The target is a DUF2693 domain-containing protein.

Target sequence: MATNFKNQMRELMKQAWMLVKVYGFSMADAMKQAWQVLKLKAALKKGVVKFFYQKLNGEIRCTWGTLKEDLIPETKGTERKKNDSLITYYDNEKAAFRSFKIANLIKVG

Starting minibinder sequence: EDLVEMIEEFLDYIAASNDLKSLRGFKKILKQMYKMVVEAIEELSEEDEDDDDGDEAEEIKADLKEFKKELKRILKRVDKIEAKMEKKLKLLQ

Folding the sequences together gives this model.
């Protein structure tokens, strides 16, 4: 926890800038959004998390997802995926991975 | 790459835009960061009492204490910028 704090804050700042530059968020909204993303990523590694995001068609999805190692299929997580604008999670109900844009995250919990 | 520089660059942008709402939102986040760094330092102090890895933990703790000092300095800078923005808004009515 303490040893990764500064790395997490660097990621936070990078994502906030991306939200401003690419998605046109205000500075205030970008920081709020990046903070929620940070919290969601941490929670997903610990277990199954309830969260809400907006789908591309405008509808809101409420889902329970996880990235905890013992709850997901093993092999695919070791491949390098380079997309800082997306969150990938394992959908427990569908038994499949899903991704969504960090810009579309609405709420955690 | 340097977290303090990244934070101050973001603050510089807000200050240049004269956006008081964004400044106050950023201030909240910086206060949350400050709280988190305090908690992280406390966590390391508990571990150091029992552990052979004392030198590594001391280096991490010192780095976090330096960041804590920088956040405190940045929060004071935010207060000064906020005061200037509030004065400008009063003059413009």
């Amino acid at each position: 926890m303490a040893t990764n704090f500064k790395n997490q804050m660097r990621e936070l700042m990078k994502q906030a800038w991306m939200l401003v530059k690419v998605y046109g968020f205000s500075m205030a909204d970008a920081m709020k959004q990046a903070w929620q993303v940070l919290k969601l990523k941490a929670a997903l590694k610990k277990g199954v998390v309830k969260f809400f995001y907006q789908k591309l068609n405008g509808e809101i999805r409420c889902t329970w997802g996880t990235l905890k190692e013992d709850l997901i299929p093993e092999t695919k997580g070791t491949e390098r995926k380079k997309n800082d604008s997306l969150i990938t999670y394992y959908d427990n109900e569908k038994a499949a991975f899903r991704s969504f844009k960090i810009a579309n995250l609405i709420k955690v919990g | 790459e340097d977290l303090v520089e990244m934070i101050e660059e973001f603050l510089d942008y807000i200050a240049a835009s004269n956006d008081l709402k964004s400044l106050r939102g950023f201030k909240k986040i910086l206060k949350q960061m400050y709280k988190m760094v305090v908690e992280a330092i406390e966590e390391l102090s508990e571990e150091d009492e029992d552990d052979d890895d004392g030198d590594e933990a001391e280096e991490i703790k010192a780095d976090l204490k330096e960041f804590k000092k920088e956040l405190k300095r940045i929060l004071k800078r935010v207060d000064k910028i906020e005061a200037k923005m509030e004065k400008k808004l009063k003059l413009l009515q």

Nothing here is measured in an experiment: the structures and the effects on binding are all computational predictions.

The first trial makes two changes to the binder, F10Y in helix 1 and M33Y in helix 2, and the result is expected to be a weaker binder than the start. F10 lies among the target's M13, A16, W17, M27 and M31, while the binder's M33 rests against target M9. Both changes bring a hydroxyl into nonpolar surroundings, but the variant cannot be placed reliably on the target, so the cause stays open. The starting design remains the running best.

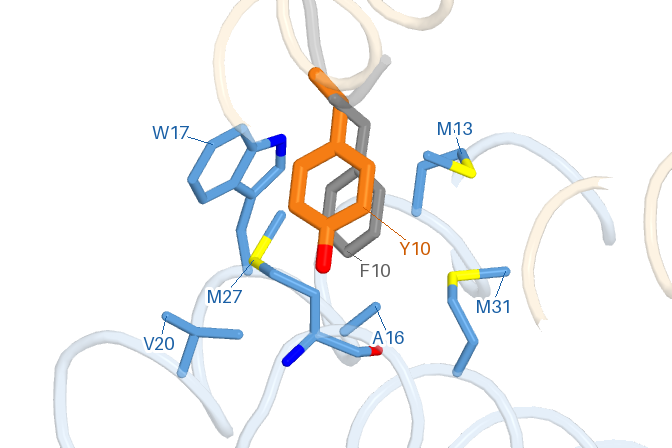
F10Y near target M13, W17, M27 and M31, with the variant laid onto the earlier design's pose, the old side chain gray, the new one orange and target residues blue. Here and below, any dashes link polar atoms that lie close in one sampled model; the discussion ignores those that don't recur across predictions.

Next come S22Y and M36L, both in helix 2. This variant is expected to be a weaker binder. In the running best, S22 donates a hydrogen bond to the backbone of target A28, and M36 touches target F5 and W35. A long tyrosine is unlikely to reproduce serine's short-range bond, and leucine is less flexible than methionine. With no dependable model of the complex, neither change can be singled out, and both are dropped.

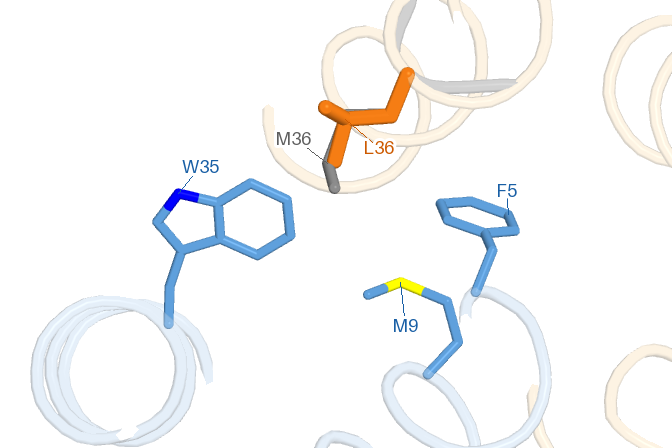
M36L near target F5, M9 and W35, with the variant laid onto the earlier design's pose.

With V37L alone, in helix 2, the design is expected to be a much stronger binder. Valine and leucine both contact target F5, but the binder's M33 and L64 now reach that ring as well. The extra carbon probably helps close a hydrophobic pocket around it. V37L joins the running best.

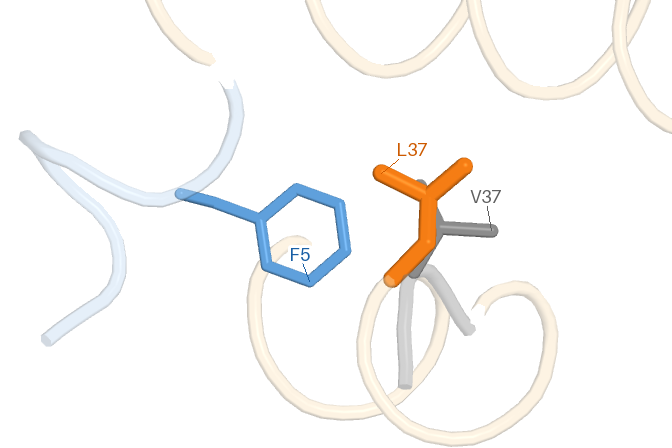
V37L beside target F5.

F10Y is now tried by itself, and a much weaker binder is expected. The phenylalanine's contacts with the target patch around M13, W17 and M31 give way to a complex too uncertain to interpret. Burying a hydroxyl is costly unless it finds a partner, which may be the difficulty in this background. F10 stays.

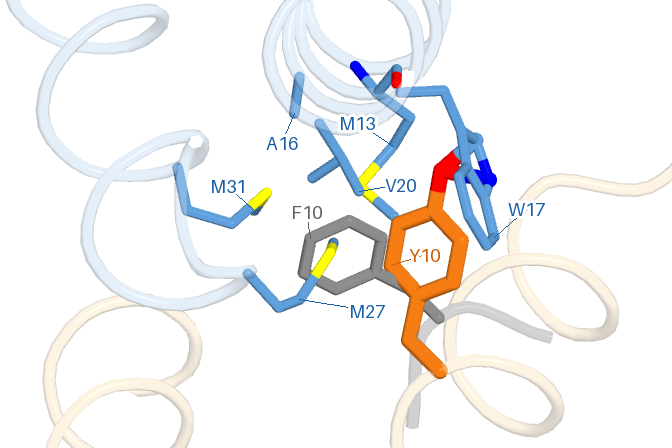
F10Y with target M13, A16, W17, V20, M27 and M31.

The following trial pairs F10Y with A40N in helix 2, giving what is expected to be a stronger binder. Y10 keeps the phenylalanine's nonpolar contacts and adds a hydrogen bond to the backbone of target M27. Position 40 moves from touching target A2 to touching target F5, and the binder's L44 loses A2. Only A40N separates this variant from the previous one, so the asparagine matters when Y10 is present, perhaps by favoring a placement that satisfies the hydroxyl. Both changes are carried forward.

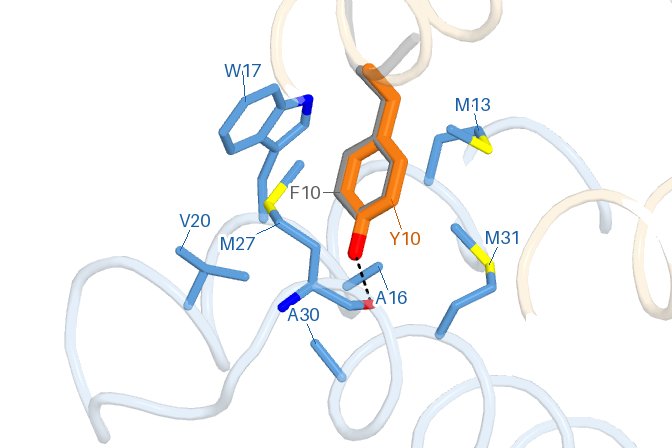
F10Y among target M13, A16, W17, V20, M27, A30 and M31.

L3V, near the start of helix 1, is expected to leave the design about as strong a binder. The shorter side chain holds on to target M9 and R10 but loses K6, which the binder's F67 picks up. That exchange may explain why so little shifts. The running best keeps L3.

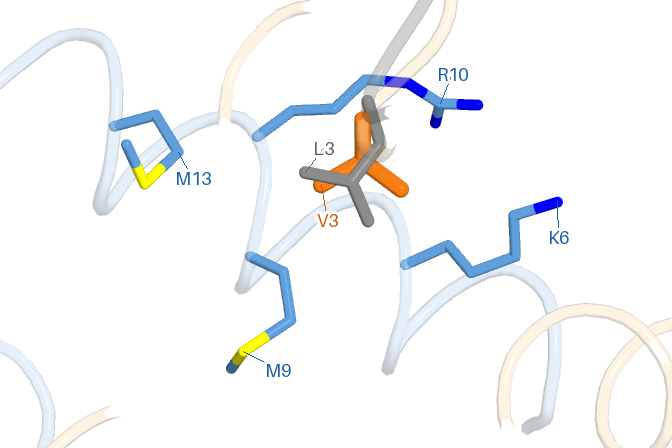
L3V near target K6, M9, R10 and M13.

A stronger binder is expected from I60Q, in helix 3. In the running best, the isoleucine sits against target A2, whereas the glutamine only grazes target M1. These contacts do not explain the gain, although a polar side chain may suit this edge of the interface, by the target's N-terminus. I60Q is kept.

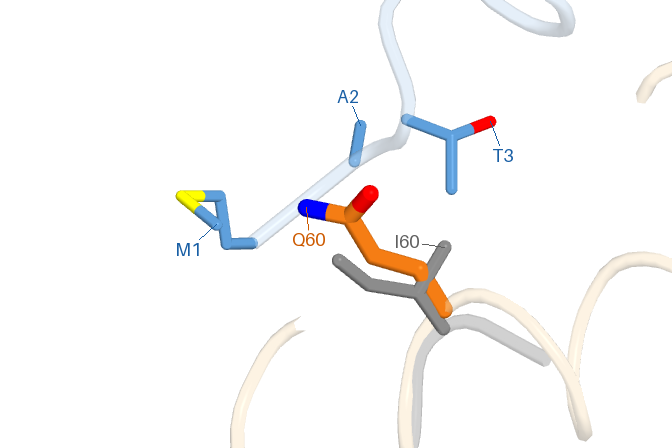
I60Q beside target M1, A2 and T3.

The next change is L30S in helix 2, and the variant is expected to be a much weaker binder. L30 has no lasting contact with the target. The serine just brushes target M9, and the binder's E9 gains contact with target W17, neither of which accounts for the loss. The leucine may support the binder's own core, and serine is both smaller and less favorable in a helix. L30 is retained.

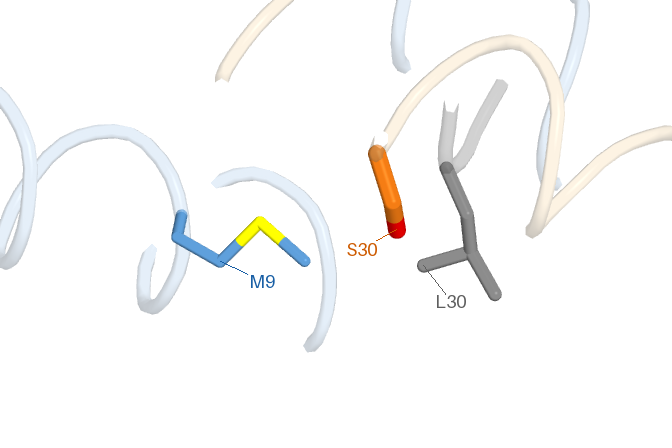
L30S near target M9.

Combining I29S in helix 2 with E56Y in helix 3 is expected to give neither a stronger nor a weaker binder. S29 still touches target M31 and W35 and forms a hydrogen bond to W35. Y56 reaches target M1, where the glutamate had no regular partner. Meanwhile the binder's Q32 loses its own hydrogen bond to W35, and its Y13 loses target M27. Gains and losses may cancel, and neither change is adopted.

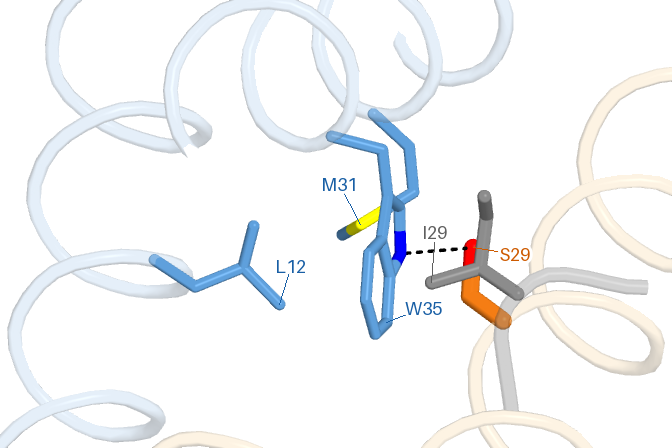
I29S with target L12, M31 and W35.

For E39A, in helix 2, the expectation is an equally strong binder. Neither glutamate nor alanine makes a persistent contact with the target, so this charge seems to contribute little to the interface. The running best is unchanged.

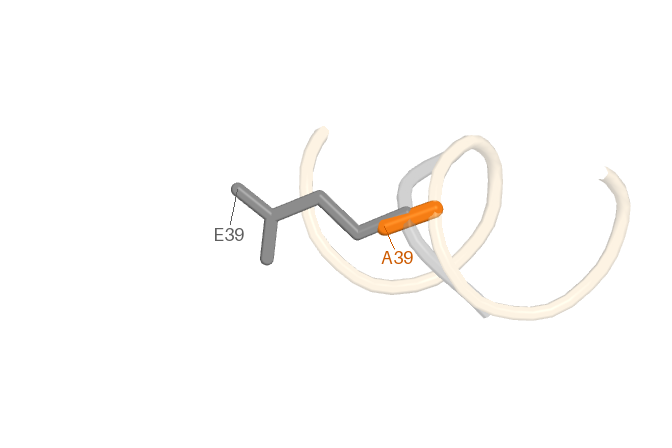
E39A, with no target residue close enough to be drawn.

E9R reverses a charge in helix 1, and the variant is expected to be a binder of similar strength. Arginine can stack against a tryptophan ring, but here it only skims target W17, as the glutamate does. The sign of the charge appears unimportant at this distance, and E9 stays.

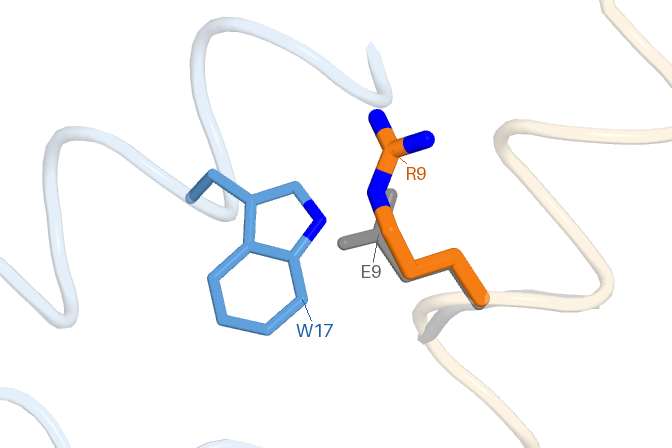
E9R near target W17.

Y10F restores the original ring while I29V shortens a helix 2 side chain, and together they are expected to make a weaker binder. Both positions keep their nonpolar partners, including target M31 for each and target W35 for position 29. However, the hydrogen bond from position 10 to the backbone of target M27 disappears, as does the one from the binder's Q32 to target W35. Either loss could contribute, and the trial does not separate them. Y10 and I29 remain.

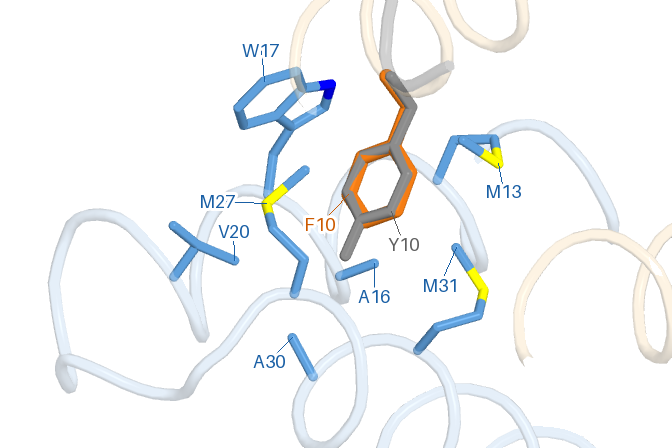
Y10F among target M13, A16, W17, V20, M27, A30 and M31.

Two helix 1 changes follow, I7V and Y13L, and the design is expected to be a weaker binder. V7 still meets target M13, and L13 still meets target W17 and M27, so the partners offer no explanation. The fit may be less snug, but the loss cannot be assigned to either position. Both changes are set aside.

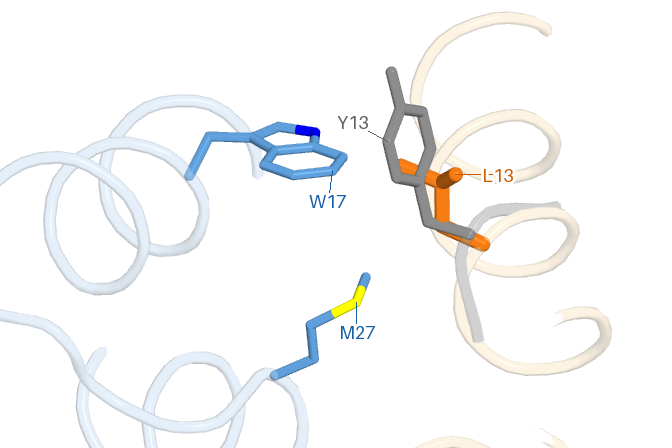
Y13L beside target W17 and M27.

Y13A in helix 1 comes with G25V in helix 2, and the pair is expected to yield a stronger binder. Even as alanine, position 13 touches target W17 and M27, so a large ring is not essential there. V25 adds contacts with target A28 and K32 that glycine lacked, and the binder's D63 gains side-chain packing against target K6. Filling the space above the glycine is a plausible benefit, though neither change is tested alone. Both enter the running best.

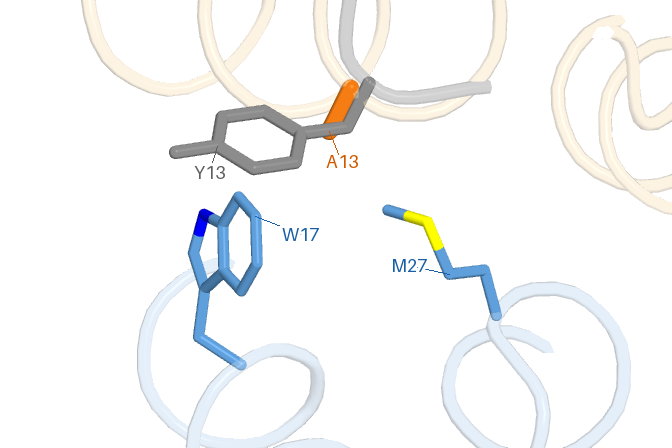
Y13A beside target W17 and M27.

With V25M in helix 2 and Q60K in helix 3, a binder of about the same strength is expected. Methionine reaches the same target residues as valine, A28 and K32. Lysine lies against target T3, which the glutamine only grazes in the running best, while the binder's N40 loses target F5. The longer side chains seem to offer no net benefit, so V25 and Q60 stay.

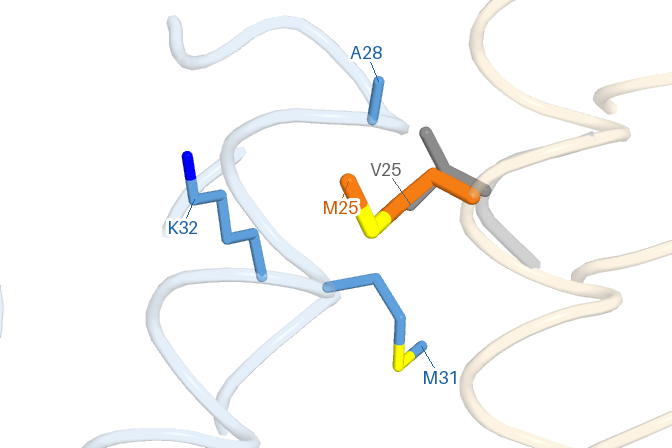
V25M near target A28, M31 and K32.

S22L and V25F enlarge two helix 2 side chains, and this design is expected to be a much weaker binder. L22 still touches target M27 and A28 but cannot make serine's hydrogen bond to the A28 backbone. F25 adds target M31 to the valine's partners, A28 and K32. Elsewhere, binder L3 loses target R10, binder A13 loses target W17, and binder F26 loses target M13. These scattered losses suggest that the added bulk pushes the binder out of position, though the changes are not tested separately. Neither is kept.

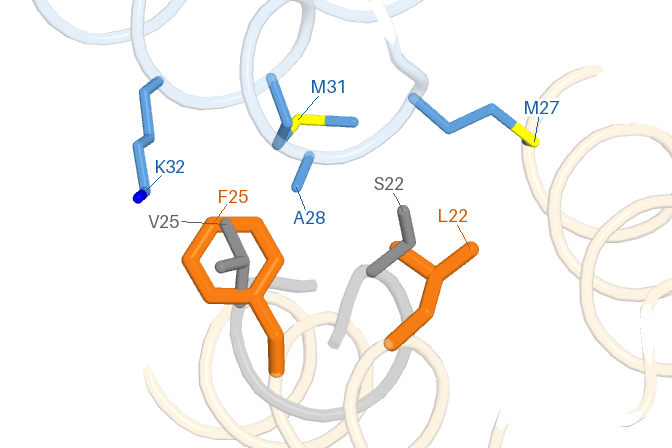
V25F and S22L with target M27, A28, M31 and K32.

M6Q, in helix 1, is expected to be no stronger or weaker a binder than the running best. The methionine spans target R10, M13 and K14, while glutamine keeps only M13, and the binder's A13 loses target W17. The lost contacts seem to carry little weight, perhaps because those with the flexible arginine and lysine are peripheral. M6 is left in place.

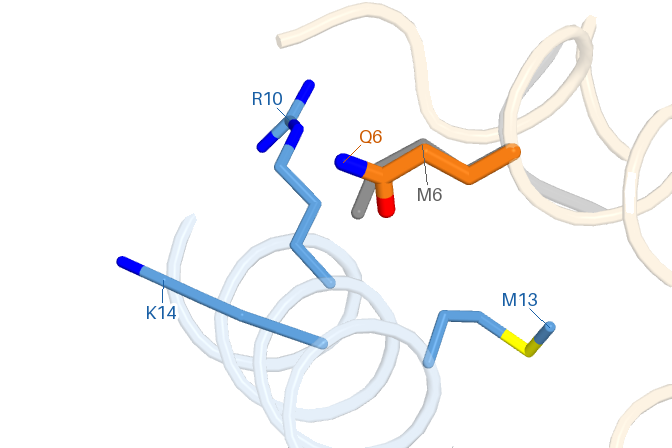
M6Q near target R10, M13 and K14.

After D63Q in helix 3, the design is expected to be a comparable binder. The aspartate rests against target K6 and forms a salt bridge with it. Glutamine instead contacts target M1 and hydrogen-bonds to its backbone. One polar interaction apparently substitutes for the other, and D63 is retained.

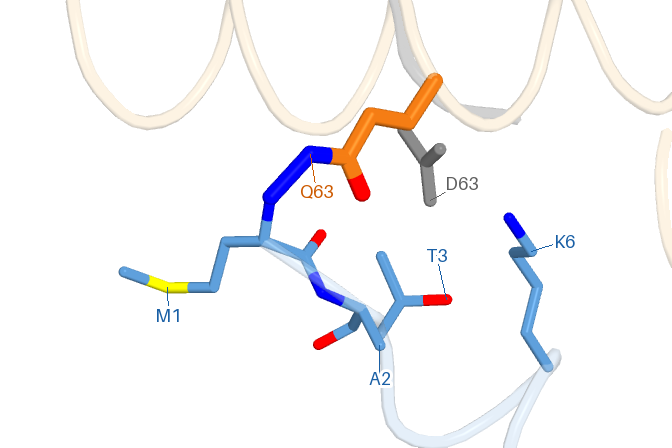
D63Q with target M1, A2, T3 and K6.

The best design overall carries F10Y, Y13A, G25V, V37L, A40N and I60Q. It is expected to be a much stronger binder than the start, and its interface is predicted with confidence.

Final sequence: EDLVEMIEEYLDAIAASNDLKSLRVFKKILKQMYKMLVENIEELSEEDEDDDDGDEAEEQKADLKEFKKELKRILKRVDKIEAKMEKKLKLLQ

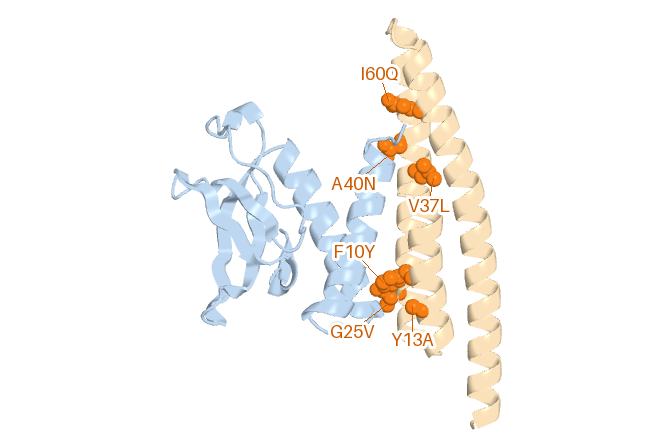
The whole final complex, with the target pale blue, the binder pale orange and the side chains that differ from the start as orange spheres.

The predictions favor a binder that covers the target's nonpolar helical face and adds a few well-placed hydrogen bonds. Around target F5, they prefer leucine to valine at binder position 37, the clearest gain from a single change, with binder M36, N40 and F67 also touching the ring. The target patch of M13, A16, W17, M27 and M31 takes an aromatic residue at binder position 10. Tyrosine is favored there in company with N40, where its hydroxyl reaches the target M27 backbone, and disfavored without it.

Near target A28, the favored arrangement is a small hydrogen-bonding serine at binder position 22 and a moderate nonpolar side chain at 25, with alanine sufficient at 13 alongside V25. Binder I29 and Q32 hold target W35 through nonpolar contact and a hydrogen bond. At the edge, glutamine is preferred to isoleucine at binder position 60, while positions 3, 6, 9, 39 and 63 tolerate the substitutions tried. The predictions argue against bulky residues at 22 and 25 together, against pairing I7V with Y13L, and against serine in place of binder L30, which matters despite having no regular contact with the target.